Nanobody substitutions against an ABM domain-containing protein

The target is an ABM domain-containing protein from Actinomycetota: MAVIETHTFRLRAGADEEAFLQTDKLVQTAFIANQPGFVRRTTARGIDREWIVIVLWRSDADATAAAAVPHDSVAAFAGFTEAVATKRYTTLD

The starting nanobody, numbered sequentially along its chain: DVQLQASGGGSVQAGGSLRLSCVASQNLDRFNIVGWYRQVPGSQRERVALIFLGSTDYAGSVEGRFTISRDNAKNSIYLQMNNLKPEDSAVYYCRAAGVRSYWGQGTQVTVSS

Here is the predicted structure of the unmutated complex.
């Protein structure tokens, strides 16, 4: 069953949004695009400094395996964020 | 805080070369992004070349002609600019970014035809 994983967060005070967006692109191109079971990833700006990253995986196991892989771009991304919440949803198709 | 000092600009004929340097007041390893941007008056600052977590990234207009490098022992970032064209004329700014960004004061490059 495919899964949708959401990550909501706020950028740390004083964070450079351009640097964040450049880091977000690097996570996409250098890491997550190469992970088994990756389907799609979208980053969206919310209100009140909130952001969401939505990732579609082919399976729960693929999402879990990817979360266990260390990568410098993921660590750099995490440095921008606070108040992180992660949720996972099983698709109906 | 971080100070960046850019230098190496100047005037050159088309086809010529210049080498820009940027010296940081702190170790470059604390930054995820280091590199060069440029700006023509009245336009937005545009990306030229970046080193991002060990990978390099070039604007299409400069790929094959410009080379970015860094020397961590000297806290320095370099831009070798070859086969310069009049459209490369701009103020060139160095940048170092972690969570926050720091910018150099810029150095003027002028390429005459």
């Amino acid at each position: 069953m495919a899964v949708i994983e959401t990550h909501t967060f706020r950028l740390r005070a004083g964070a450079d949004e351009e640097a964040f967006l450049q880091t977000d692109k690097l996570v996409q191109t250098a890491f997550i695009a190469n992970q088994p079971g990756f389907v799609r990833r979208t980053t969206a700006r919310g209100i009140d400094r909130e952001w969401i990253v939505i990732v579609l995986w082919r399976s729960d196991a693929d999402a879990t395996a990817a979360a266990a892989v260390p990568h410098d771009s993921v660590a750099a991304f995490a440095g921008f964020t606070e108040a992180v919440a992660t949720k996972r949803y099983t698709t109906l198709d | 805080d971080v100070q960046l000092q850019a230098s190496g600009g100047g005037s050159v004929q088309a086809g010529g070369s210049l080498r820009l340097s940027c010296v940081a007041s702190q170790n470059l390893d604390r930054f995820n992004i280091v590199g060069w941007y440029r700006q023509v008056p009245g336009s937005q600052r545009e990306r030229v070349a970046l080193i991002f977590l060990g990978s390099t990234d070039y604007a299409g207009s400069v790929e094959g002609r410009f080379t970015i490098s860094r020397d961590n022992a000297k806290n320095s970032i370099y831009l070798q600019m070859n086969n310069l064209k009049p459209e490369d004329s701009a103020v060139y700014y160095c940048r170092a970014a972690g969570v926050r960004s720091y910018w150099g004061q810029g150095t003027q490059v002028t390429v005459s035809s």

All structures here are computed, and every statement about binding is a prediction drawn from a modeled interface rather than a measurement.

1. Changing the nanobody's Ile33 to Ser decreases predicted affinity, so the starting design remains the template. Ile33, in CDR1, packs against the target's helical residues Ala19 and Gln22. The variant cannot be placed reliably on the target, leaving serine's contacts unknown, but a small polar side chain probably covers this patch less well.

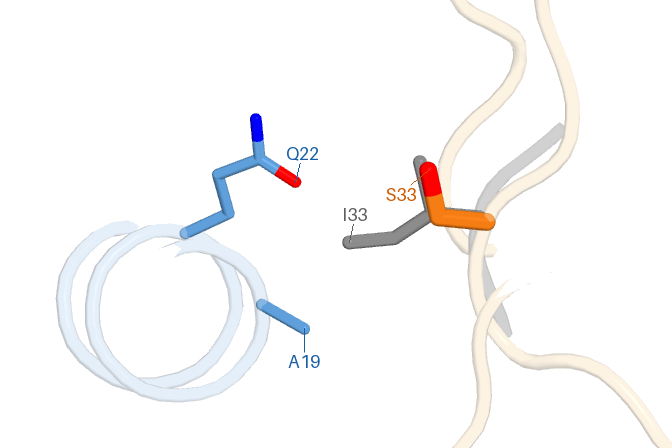
Ile33 to Ser beside target Ala19 and Gln22, with the old side chain in gray, the new one in orange and target residues in blue. Throughout, dashed lines are the polar contacts of just the one model drawn; the discussion ignores those that don't recur across predictions.

2. Ile33 to Leu together with Arg100 to Lys gives weaker predicted binding, and the template stays. Both substitutions are conservative, yet the modeled complex is uncertain. Leucine branches differently and may fit target Ala19 and Gln22 less well, while lysine may not reproduce the packing of CDR3's Arg100 on target Gly14. Either could be responsible.

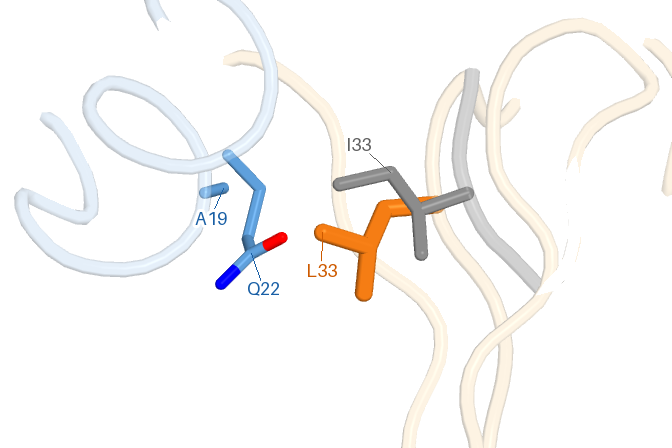
Ile33 to Leu, shown with target Ala19 and Gln22.

3. Combining Leu53 to Glu with Gly98 to Leu is predicted to be very damaging, and neither is kept. Leu53, in CDR2, rests on target Leu26, Asp72 and Ser73, while Gly98, in CDR3, only grazes target Ala19 and Phe80. No dependable binding mode emerges. Glutamate could trade hydrophobic packing for repulsion from Asp72, and leucine could crowd CDR3, but the two effects cannot be separated.

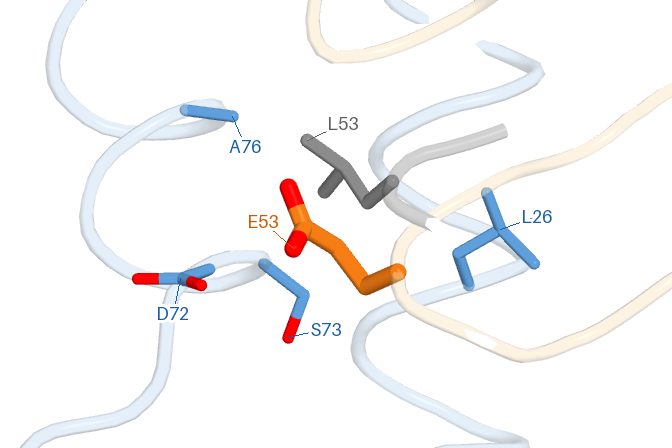
Leu53 to Glu among target Leu26, Asp72, Ser73 and Ala76.

4. With Val99 to Pro and Ser101 to Lys, predicted affinity decreases sharply and the template is unchanged. Both CDR3 residues normally hold target Asp16: Val99 through a backbone-to-backbone hydrogen bond, Ser101 through a hydrogen bond and packing. Val99 also lies against target Ala15 and Phe80. The variant's placement is unresolved. Proline restricts the backbone and has no amide hydrogen, and lysine is much longer than serine, so either might disrupt this arrangement.

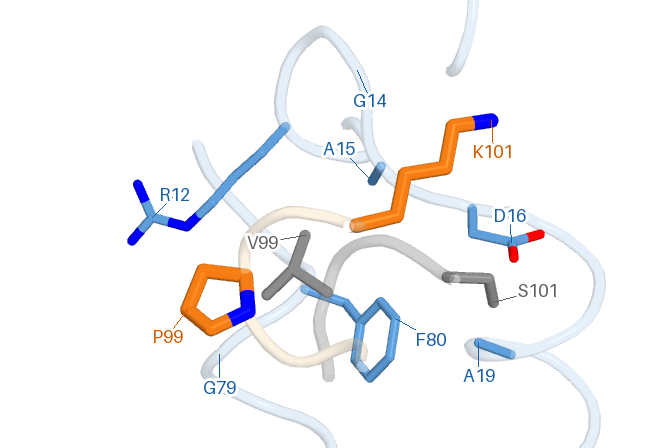
Val99 to Pro and Ser101 to Lys, with target Arg12, Gly14, Ala15, Asp16, Ala19, Gly79 and Phe80.

5. Arg100 to Asn, on its own, weakens predicted binding and is dropped. Arginine packs on Gly14 in a target loop, and the asparagine variant yields no trustworthy complex. A long side chain can lie across the exposed backbone of a glycine, which the shorter asparagine may do poorly.

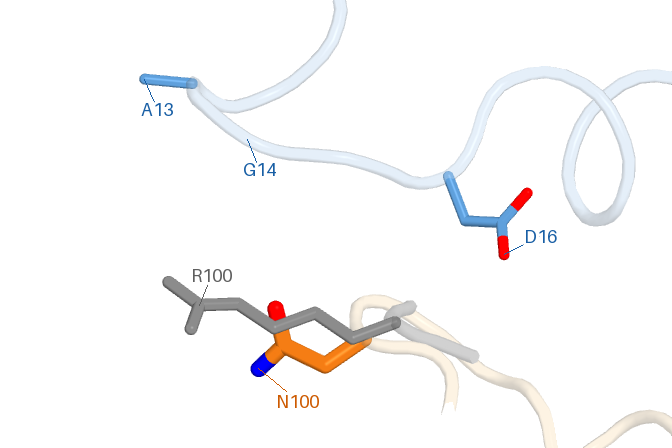
Arg100 to Asn near target Ala13, Gly14 and Asp16.

6. Predicted affinity decreases with Leu50 to Lys, so leucine stays. This CDR2 residue only brushes target Gln22, and that contact says little about why the variant fails to dock convincingly. One possibility is that a charge is poorly accommodated at the edge of the packed surface.

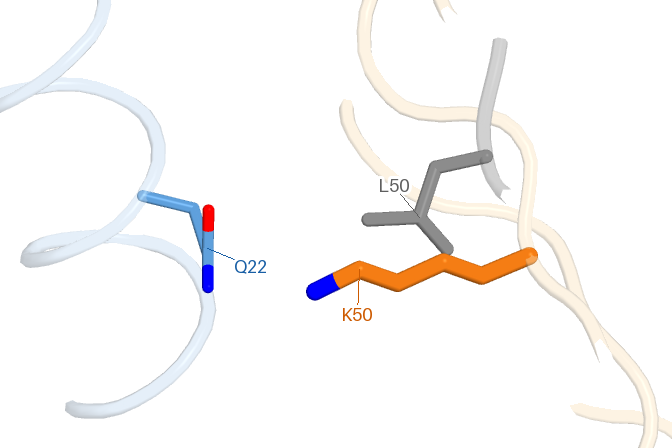
Leu50 to Lys next to target Gln22.

7. Ala97 to Trp is predicted to be damaging and is not carried forward. Ala97, in CDR3, makes only marginal contact with target Ala19. That can look like space waiting to be filled, but the tryptophan variant has no well-defined position on the target. The large indole ring plausibly needs more room than exists.

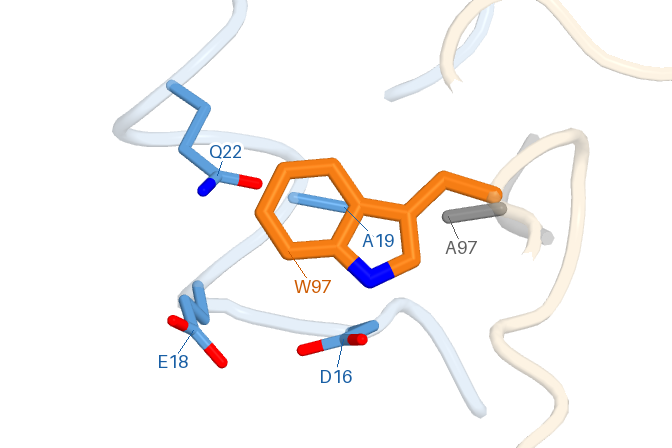
Ala97 to Trp, laid onto the template's pose, with target Asp16, Glu18, Ala19 and Gln22.

8. For Arg95 to His, predicted binding is weaker and the template holds. Arg95, at the base of CDR3, forms salt bridges with target Asp16 and Glu18 and a hydrogen bond to target Gln22. The histidine's contacts cannot be established. Being shorter and mostly uncharged at neutral pH, it is unlikely to serve all three partners.

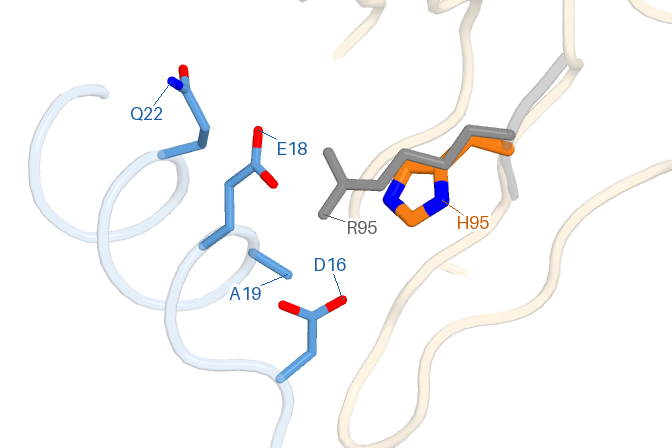
Arg95 to His facing target Asp16, Glu18, Ala19 and Gln22.

9. Ser101 to Tyr brings a large decrease in predicted affinity and is discarded. Serine sits against target Asp16 and hydrogen-bonds to it, whereas the tyrosine variant finds no reliable orientation. Tyrosine also has a hydroxyl, but carries it at the far end of a ring, probably too far out for the same bond.

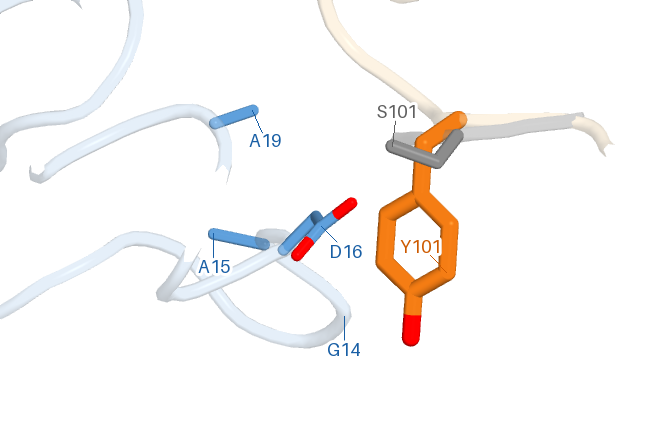
Ser101 to Tyr, laid onto the template's pose, with target Gly14, Ala15, Asp16 and Ala19.

10. Predicted binding is much weaker with Ser101 to Arg, and serine is retained. A positive charge beside target Asp16 sounds attractive, yet the model cannot settle on a complex. Taken with the tyrosine result, this suggests that a compact fit matters more here than charge complementarity.

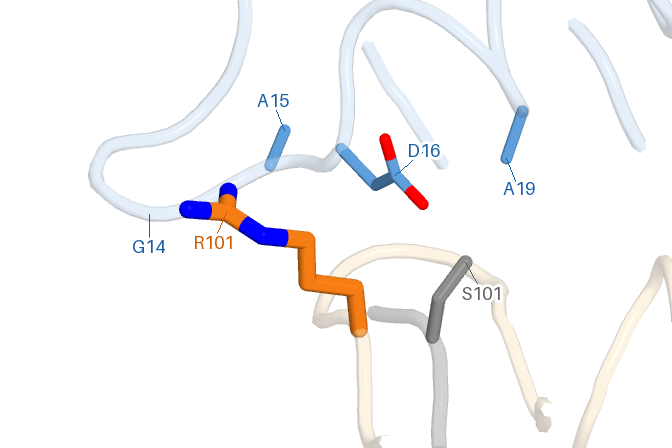
Ser101 to Arg, shown with target Gly14, Ala15, Asp16 and Ala19.

11. Pairing Val99 to Glu with Ser101 to Arg is predicted to be highly damaging, leaving the template as it was. Again the docking is uncertain. Glutamate would put a charge where valine packs on target Ala15 and Phe80, but the arginine alone already causes a large predicted loss. We learn only that glutamate does not rescue it.

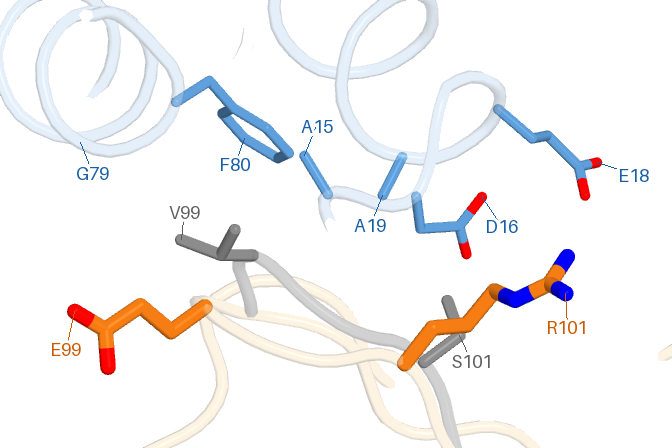
Val99 to Glu and Ser101 to Arg, laid onto the template's pose, with target Ala15, Asp16, Glu18, Ala19, Gly79 and Phe80.

12. With Asp57 to Glu and Gly98 to Ser, predicted affinity increases, and this variant becomes the template. Position 57, in CDR2, has no persistent contact with the target before or after. Ser98 skims target Ala19 and Phe80 just as glycine did. The contacts therefore do not explain the gain. Serine might steady CDR3 by limiting backbone flexibility, but neither substitution can be credited individually.

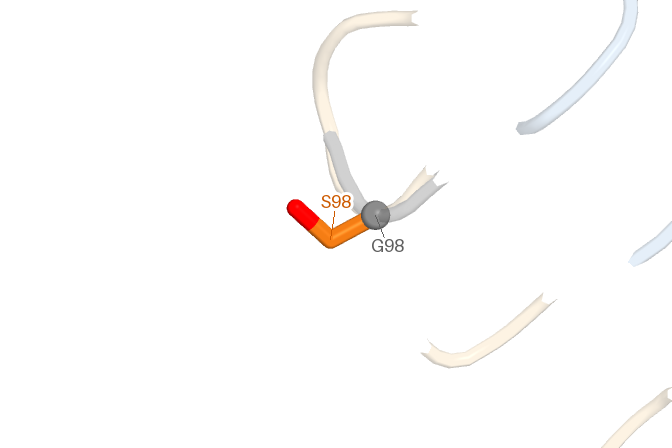
Gly98 to Ser, with no target residue close enough to be drawn.

13. Phe52 to Ser plus Ser101 to Lys makes predicted binding far weaker than the new template's, and both are dropped. Phe52, in CDR2, packs on Gln22, Thr23 and Leu26 of the target helix. With no credible complex to inspect, one can only infer that serine gives up much of that surface. Lysine may equally upset the contact with target Asp16, so position 52 cannot be judged from this pair.

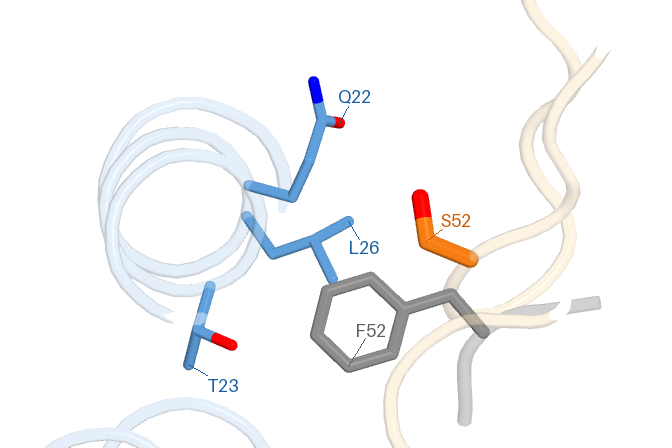
Phe52 to Ser against target Gln22, Thr23 and Leu26.

14. Phe52 to His is predicted to be strongly advantageous and joins the template. Histidine packs on the same target residues as phenylalanine, Gln22, Thr23 and Leu26, so no new partner accounts for the size of the gain. Its somewhat smaller side chain may simply sit more comfortably against the helix.

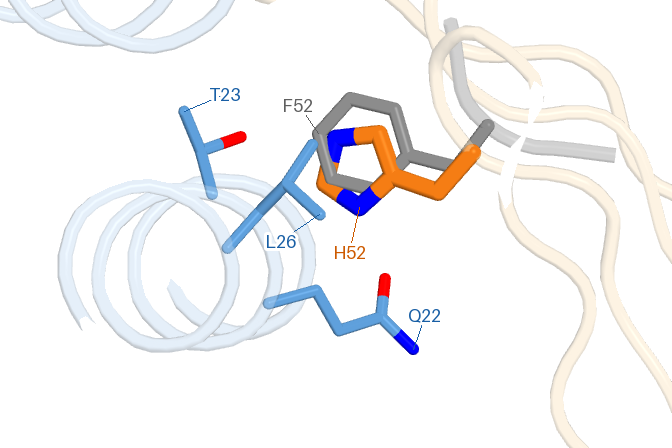
Phe52 to His against target Gln22, Thr23 and Leu26.

15. Predicted binding is stronger with Ser55 to Tyr, which is carried forward too. Serine at this CDR2 position hardly reaches target Leu26, while tyrosine packs on both Leu26 and Ala30, one helical turn farther along. The ring probably helps by covering hydrophobic surface that serine left exposed.

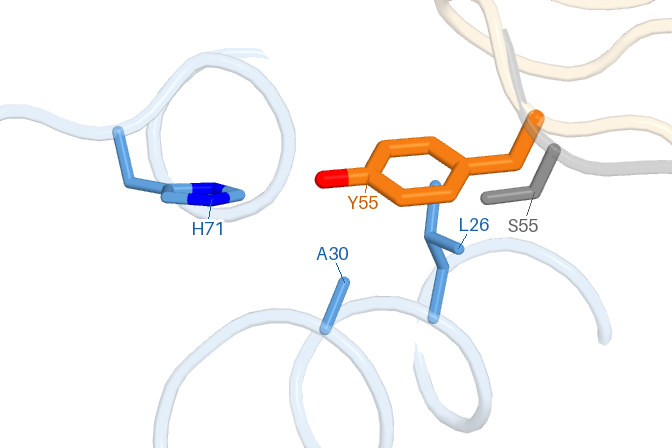
Ser55 to Tyr, shown with target Leu26, Ala30 and His71.

16. Asp29 to Ser leaves predicted affinity essentially unchanged, and the template keeps aspartate. Neither side chain at this CDR1 position makes lasting contact with the target, which fits the lack of effect from removing the charge.

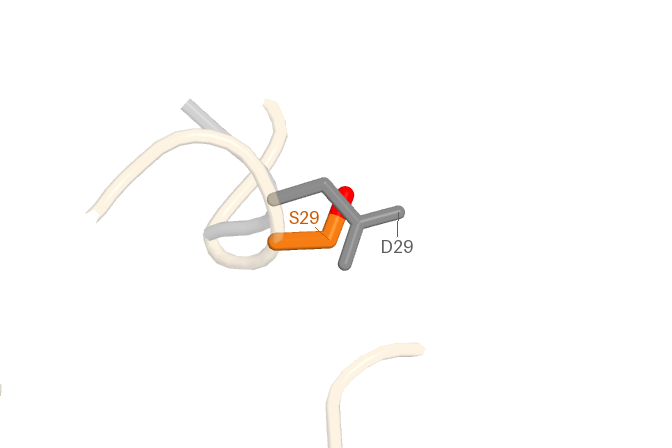
Asp29 to Ser, with no target residue near enough to be drawn.

17. His52 to Leu is predicted to be tolerated, with no clear gain, so histidine stays. Leucine keeps the packing on target Gln22 and Leu26 but loses Thr23. Nearby, the nanobody's Leu50 now packs on Gln22 while its Ile33 no longer does. Position 52 apparently needs neither a ring nor a polar group. What histidine and leucine share is a medium size, a little below that of phenylalanine.

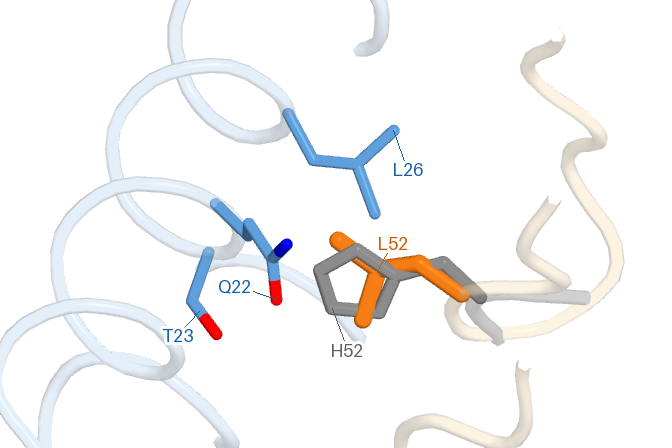
His52 to Leu beside target Gln22, Thr23 and Leu26.

18. Ser101 to Met decreases predicted affinity and is not adopted. Methionine still packs on target Asp16, but the hydrogen bond is gone. Packing alone thus seems insufficient, and together with the tyrosine and arginine variants this points to a preference for a short hydrogen-bonding side chain.

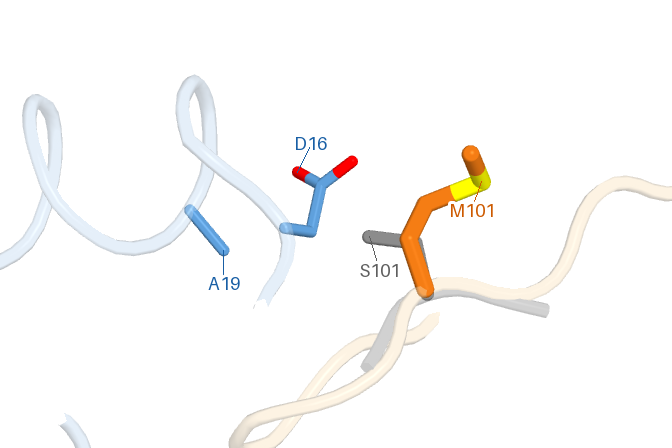
Ser101 to Met near target Asp16 and Ala19.

19. Asn32 to Ile combined with Arg100 to Asn gives weaker predicted binding, and the template stands. In CDR1, Asn32 only grazes target Ala76, whereas isoleucine packs on Ala76 and Phe80. The nanobody's His52 also gains a hydrogen bond to target Thr23. However, Asn100 makes just glancing contact with target Gly14, Ala15 and Asp16, in place of arginine's packing on Gly14, and the nanobody's Val99 loses Phe80. Arg100 to Asn was predicted to be damaging alone, so it may be the cause, while the isoleucine's own effect remains unknown.

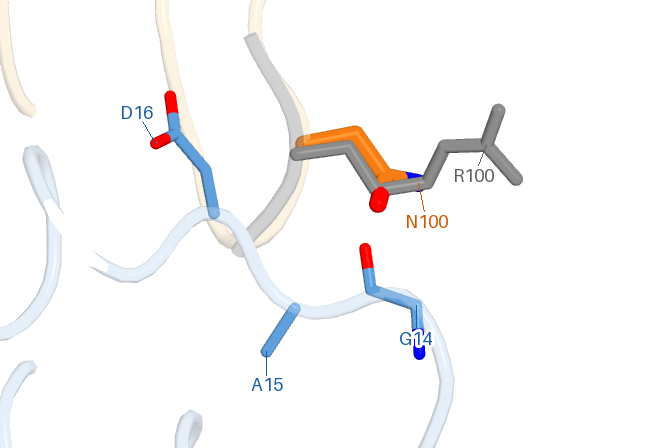
Arg100 to Asn alongside target Gly14, Ala15 and Asp16.

The best design overall is variant 15, which carries Phe52 to His, Ser55 to Tyr, Asp57 to Glu and Gly98 to Ser. Its predicted binding is much stronger than the starting design's, and its interface is modeled with confidence.

Its sequence is: DVQLQASGGGSVQAGGSLRLSCVASQNLDRFNIVGWYRQVPGSQRERVALIHLGYTEYAGSVEGRFTISRDNAKNSIYLQMNNLKPEDSAVYYCRAASVRSYWGQGTQVTVSS

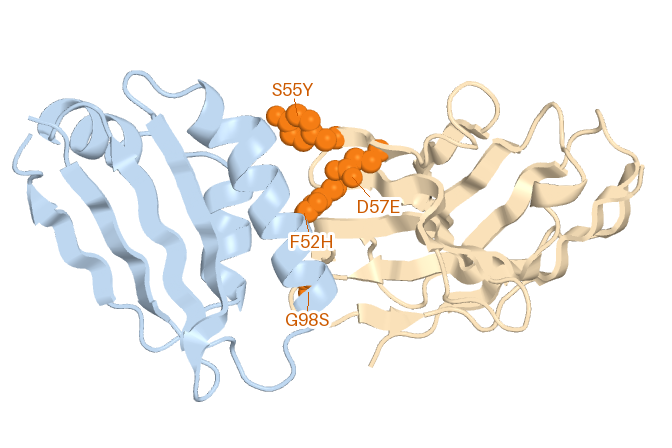
The whole final complex, with the target in pale blue, the nanobody in pale orange and the side chains that differ from the start as orange spheres.

The predictions favor a binder that holds the target's Gly14 to Asp16 loop with precise polar contacts and covers the adjoining helix with well-fitted side chains. At the loop, that means nanobody Arg95 for a salt bridge to Asp16 and a hydrogen bond to Gln22, a small hydrogen-bonding Ser101 against Asp16, and the long Arg100 over Gly14. Val99 adds a backbone bond to Asp16 and packs on Ala15 and Phe80, though it was never changed alone.

Along the helix, the models favor nanobody Ile33 on Ala19 and Gln22, a medium-sized histidine or leucine at position 52 against Gln22 and Leu26, and tyrosine at position 55 reaching Leu26 and Ala30. The nanobody's Leu53 packs on Leu26, Asp72 and Ser73, and its unchanged framework Tyr37 hydrogen-bonds to Glu18 and Gln22. Glu57 and Ser98 are supported only as a pair.

Above all, the predictions argue against a large side chain at nanobody position 101, even a positively charged one. They also disfavor tryptophan at 97, lysine at 50, and the shorter replacements tried at 33, 95 and 100. Of the single substitutions, the only one predicted to benefit from added bulk is at position 55, where the ring finds hydrophobic helix surface to cover.